# Tuning a minibinder against a Brevibacillus YopX domain protein

The target is a YopX domain-containing protein from Brevibacillus, and the starting design is a 93-residue minibinder.

Target sequence: MREIKFRIWDKANEIIIQDDGHFYITADGDVIGVNDDLDISESVILMQYTGLKDRNGKEIYEGDIVKRNFEIGRVVINPISLGAEDYEIDDSGYFIGVVSYRPSEGYVLNKCKKFNDDDELQSKKSGVKIYPNHAEVIGNIYENPELLEEAQ

Starting design: MSIQEELEEIAERLAEKVIKIFREKLPKYSLREYDADSSEYEASIYLLFENDDEGEEAEIEINAYVDDDGDIRVEMYLSAKGEVADILVKALQ

All structures and binding changes here are computed, not measured in the lab.

The binder lays its fourth strand along a target strand, with binder V74, M76 and L78 making backbone hydrogen bonds to target I77, V75 and G73. Its helices meet the target loop carrying L82 and A84, while its second and third strands reach target K129 and Y131. Each variant is built on and compared with the best design so far, called the template. Substitution positions always refer to the binder.

## V to E at position 74, E to D at 75, M to F at 76

If we introduce these substitutions, should we expect the binder to improve? No, expect a steep decline.

Binder V74 and M76 originally pair with the target strand and rest against its I77, P79 and V75, while binder E75 forms a salt bridge with target R74. The variant has no reliable modelled placement. A charge in this greasy patch or a bulky ring could disturb the pairing, but the effects cannot be separated. The template stays.

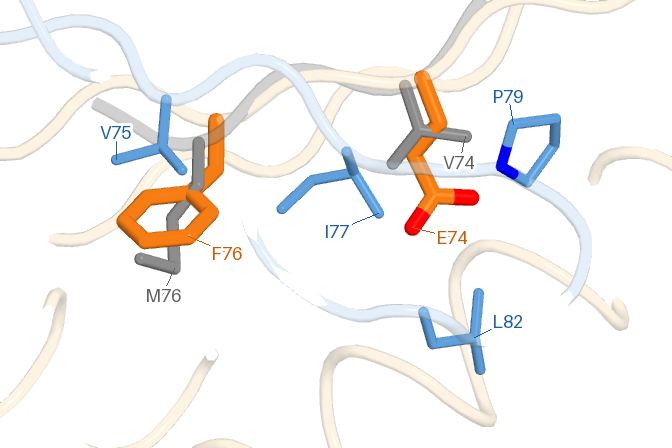
V to E at position 74 and M to F at 76 near target V75, I77 and P79, with old side chains gray, new ones orange and target residues blue. Dashes in these pictures mark polar contacts in a single prediction; some don't hold up in repeat predictions, and the text doesn't count them.

## E to M at position 59, I to Q at 72, E to Q at 75

How does this trio rate for binding? Neutral, most likely.

Binder M59 still leans on target Y131 but loses the glutamate's hydrogen bond. Position 72 only grazes target P79 either way, and Q75 gives up the salt bridge to target R74. Neither polar link looks essential here. The template is unchanged.

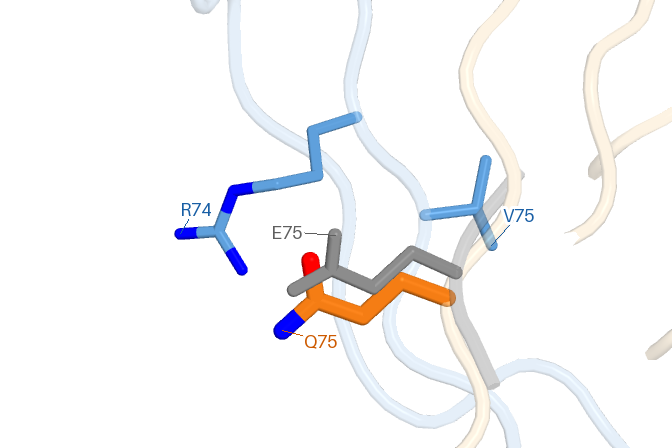
E to Q at position 75 beside target R74 and V75.

## M to I at position 76, L to A at 78, L to I at 92

Does this variant enhance binding? No, it is predicted to reduce it.

All three positions keep their backbone hydrogen bonds. Binder I76 shifts its packing from target V75 to I77, and the small A78 no longer reaches target Y87. New contacts from binder I92 to target A84 and binder K81 to target E71 apparently do not compensate. The variant is dropped.

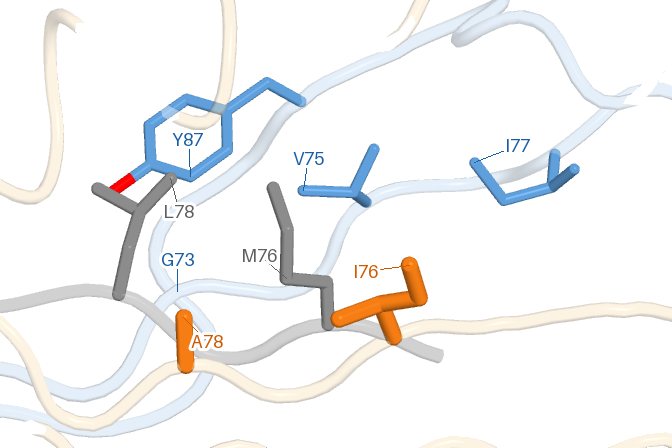
M to I at position 76 and L to A at 78 with target G73, V75, I77 and Y87.

## E to D at position 54, L to T at 78, K to L at 81

Is binding better after these substitutions, or not? Better, by prediction.

Binder K81 has no consistent target contact, whereas L81 settles against target F70, E71 and H134, plausibly helped by leucine's affinity for aromatic rings. Binder T78, a good strand former, keeps the backbone bond and packs against target G73 instead of Y87. Binder D54 meets target P132, E50 gains a salt bridge to target K129, and E56 contacts target Y131. Credit belongs to the set, which becomes the template.

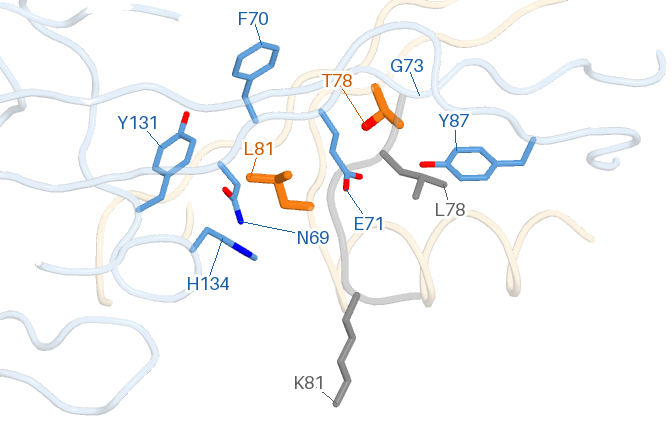
L to T at position 78 and K to L at 81 with target F70, E71, G73, Y87 and H134.

## K to R at position 17

Gain, loss or neutral for this substitution? Neutral, as modelled.

In the first helix, arginine keeps lysine's hydrogen bond to the backbone of target L82 and adds packing there. Binder D54 also bonds to target N133. Either long, basic side chain seems adequate, and lysine stays.

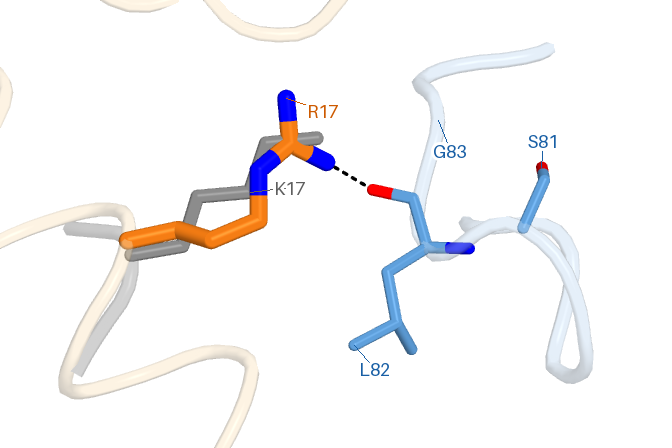
K to R at position 17 beside target S81, L82 and G83.

## E to L at position 50, E to Q at 57, A to R at 85

Should we expect these three to improve the binder? No, expect a large decline.

Binder E50 and E57 both lose salt bridges to target K129. L50 finds no stable partner, though Q57 still touches that lysine and bonds to target Y131. Binder R85, in the second helix, gains a salt bridge to target E71 and packs against Y87. Lost charge pairing or an awkwardly placed arginine might be responsible, but neither is isolated. The template stands.

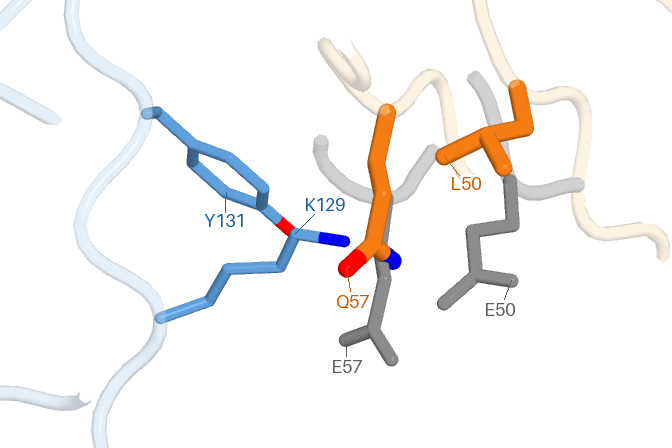
E to Q at position 57 and E to L at 50 near target K129 and Y131.

## E to D at position 56

How does shortening this side chain rate? Harmful, most likely.

Binder D56 keeps the hydrogen bond to target H134 but loses contact with Y131, while binder D54 bonds to target N133. With these neighbours, glutamate's extra reach probably matters. The substitution is not kept.

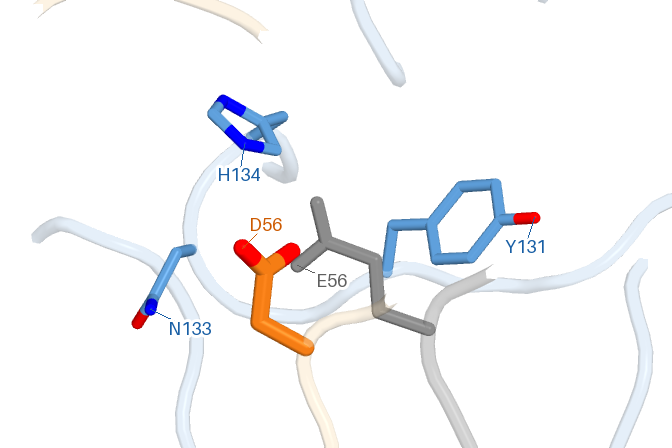
E to D at position 56 with target Y131, N133 and H134.

## Y to F at position 77

Does removing this hydroxyl enhance binding? No, predicted binding is essentially unaltered.

Binder Y77 lies against target R74 and D90, and F77 against R74 and I72. The ring, which offers a flat face to the arginine, seems more useful than the hydroxyl. Tyrosine remains.

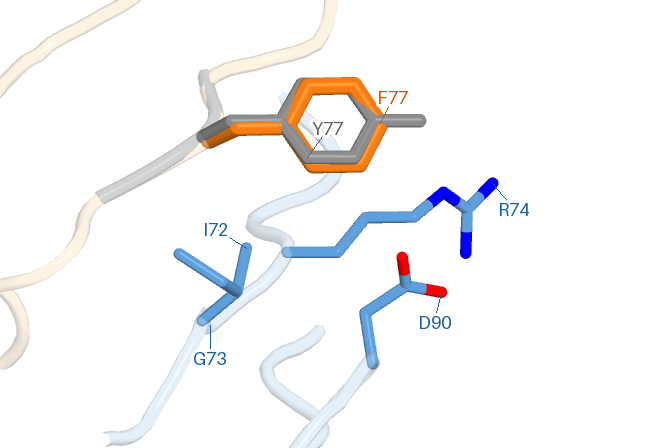
Y to F at position 77 among target I72, R74 and D90.

## A to T at position 80, L to K at 81, Q to Y at 93

Is binding better with this combination, or not? It is predicted to be worse.

Binder T80 only brushes target E71, as alanine does. Binder K81 touches the same target residues as leucine, Y93 adds contacts with target A84 and E85, and binder E50 loses its salt bridge. Lysine may suit the surface around target F70 less well, but the contacts give no clear explanation. The template holds.

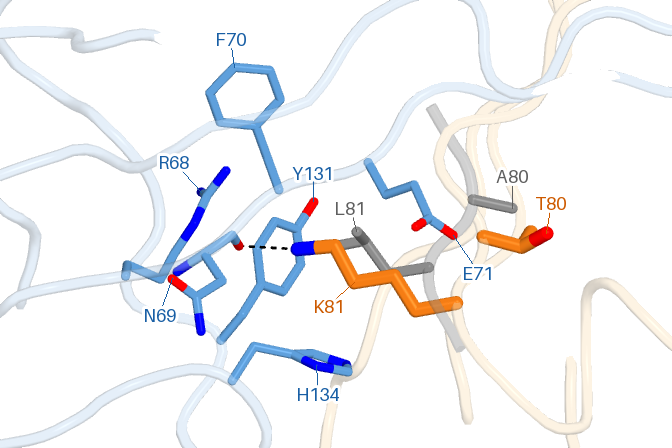
L to K at position 81 and A to T at 80 near target F70, E71 and H134.

## L to N at position 92

Would this count as a gain, a loss or neutral? A predicted loss.

The backbone hydrogen bond to target A84 survives, so the contacts do not explain the result. Asparagine is polar and a poor helix former, and may unsettle the end of the binder's second helix. Leucine stays.

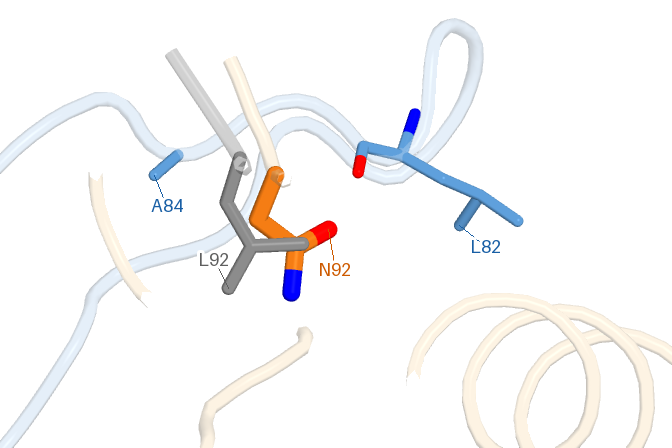
L to N at position 92 beside target L82 and A84.

## E to D at position 56, E to L at 57, A to I at 85

If we make these substitutions together, should the binder improve? Yes, improvement is expected.

Binder D56 moves from target Y131 and H134 to P132 and N133, hydrogen bonding to the latter. Binder L57 gives up glutamate's polar links but still lies against target K129 and Y131, whose carbon chain and ring suit leucine. Binder I85 packs against target Y87, which alanine hardly reaches. Smaller contacts shift too, and binder E50 loses its salt bridge.

So the salt bridges to target K129 appear dispensable in this setting. Since D56 alone is predicted to hurt, its value seems to depend on its partners, or they outweigh its cost. All three enter the template.

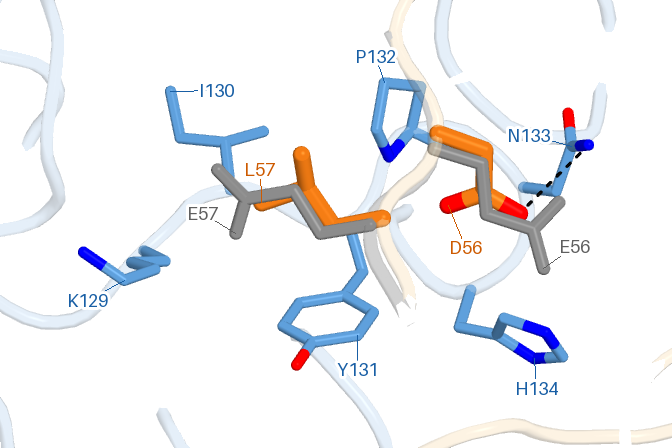
E to D at position 56 and E to L at 57 with target K129, Y131, P132 and N133, the old binder laid onto the new pose.

## K to R at position 17, on the new template

How does arginine rate in this setting? Neutral, most likely.

Binder R17 bonds to the backbone of target S81 as well as L82, and packs against L82. The extra contacts bring no clear predicted benefit, so lysine stays.

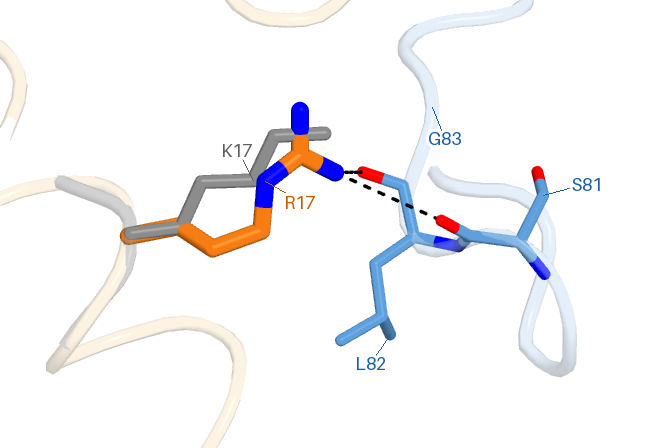
K to R at position 17 against target S81, L82 and G83.

## S to D at position 79

Does this variant enhance binding? Yes, it is predicted to.

Binder S79, at the end of the fourth strand, hydrogen bonds to target Y131. Aspartate still touches that ring but bonds to target H134, a good partner for a carboxylate. Next door, binder A80 gains a backbone hydrogen bond with target E71, probably extending the strand pairing. Binder K17 trades its bond to target L82 for packing, and a few other contacts fade. This variant becomes the template.

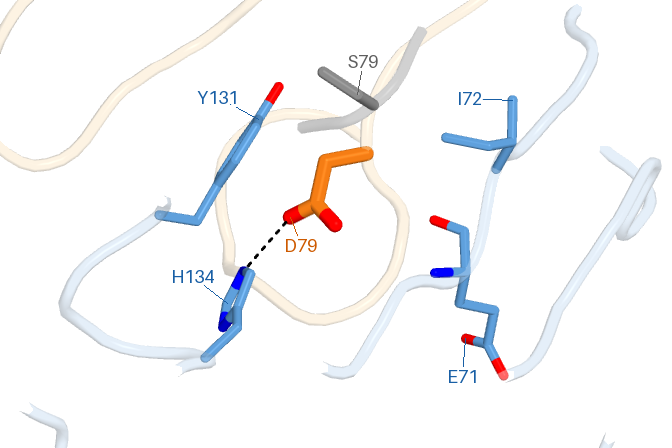
S to D at position 79 with target E71, Y131 and H134.

## I to V at position 10, Y to L at 77, A to L at 80

Is binding better after these changes, or not? The prediction is that it's worse.

Position 10 stays marginal to the interface. Binder L77 keeps target R74 but loses I72 and D90. Binder L80 spreads across target N69, F70, E71, Y131 and H134, while binder L81 loses the first two. Binder D79 swaps its bond to target H134 for a salt bridge to R68. The larger residue at 80 may displace its neighbours, though losing the ring at 77 could also count. None is kept.

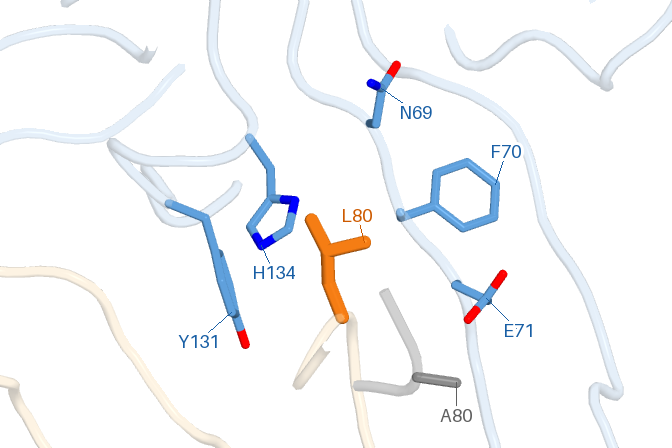
A to L at position 80 among target N69, F70, E71, Y131 and H134, the old binder laid onto the new pose.

## A to F at position 80

Gain, loss or neutral for phenylalanine here? A loss, as computed.

Binder F80 keeps the backbone bond to target E71 and reaches H134. Binder D79 again turns from target H134 to R68, and binder Y77 loses target I72 and D90. This single substitution supports the idea that bulk here disrupts nearby contacts. Alanine stays.

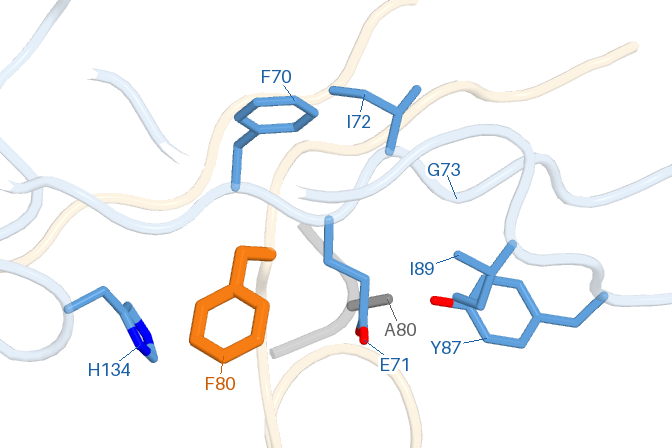
A to F at position 80 near target F70, E71 and H134.

## L to M at position 14

Should we expect methionine to improve the binder? No, expect no meaningful change.

Binder L14 packs against target I77, and the longer M14 also reaches L82. Either hydrophobic side chain seems to suit this patch, and leucine remains.

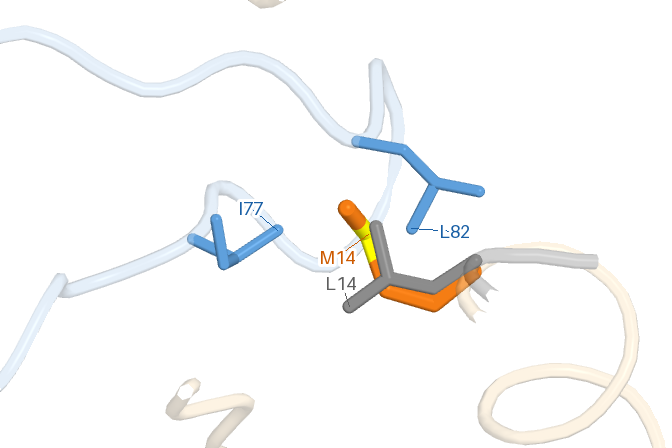
L to M at position 14 beside target I77 and L82.

## R to E at position 13

How does this charge reversal rate? Neutral, most likely.

Both residues rest against target L82, presumably through their carbon stems, so the charge seems to matter little. Arginine is retained.

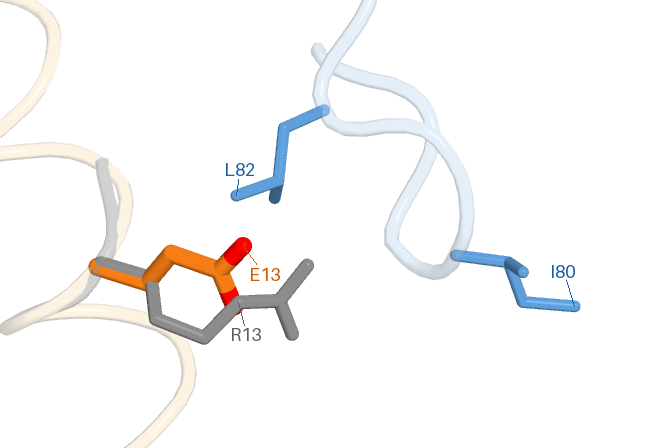
R to E at position 13 near target I80 and L82.

## The resulting design

The best design is the template that gains D79. It also carries D54, D56, L57, T78, L81 and I85. It is predicted to bind far better than the start, with a confidently modelled interface.

Final design: MSIQEELEEIAERLAEKVIKIFREKLPKYSLREYDADSSEYEASIYLLFENDDDGDLAEIEINAYVDDDGDIRVEMYTDALGEVIDILVKALQ

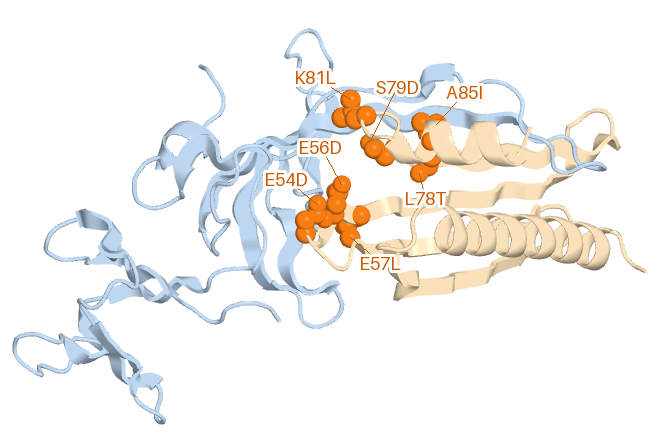
The final complex, with the target pale blue, the binder pale orange and side chains that differ from the start as orange spheres.

## What this target wants

The predictions favor a binder strand paired with the target from E71 to I77, through the backbone at binder positions 74, 76, 78 and 80. The preferred strand has hydrophobic V74 and M76, an aromatic ring at 77, threonine at 78, aspartate at 79 facing target H134, and a small alanine at 80.

Around it, they favor hydrophobic binder side chains: L81 by target F70, I85 by target Y87, L57 along target K129 and Y131, and L92 near target A84. Binder D54 and D56 supply hydrogen bonds to target N133. Apart from D79, the retained substitutions arrive in groups, so their individual worth is uncertain. Binder positions 13, 14 and 17 tolerate the swaps tried.

The predictions argue against bulk at 80, asparagine at 92, and shortening 56 without its accompanying changes. The steepest predicted losses come from combining E74, D75 and F76 in the binder's paired strand, and from combining its L50, Q57 and R85.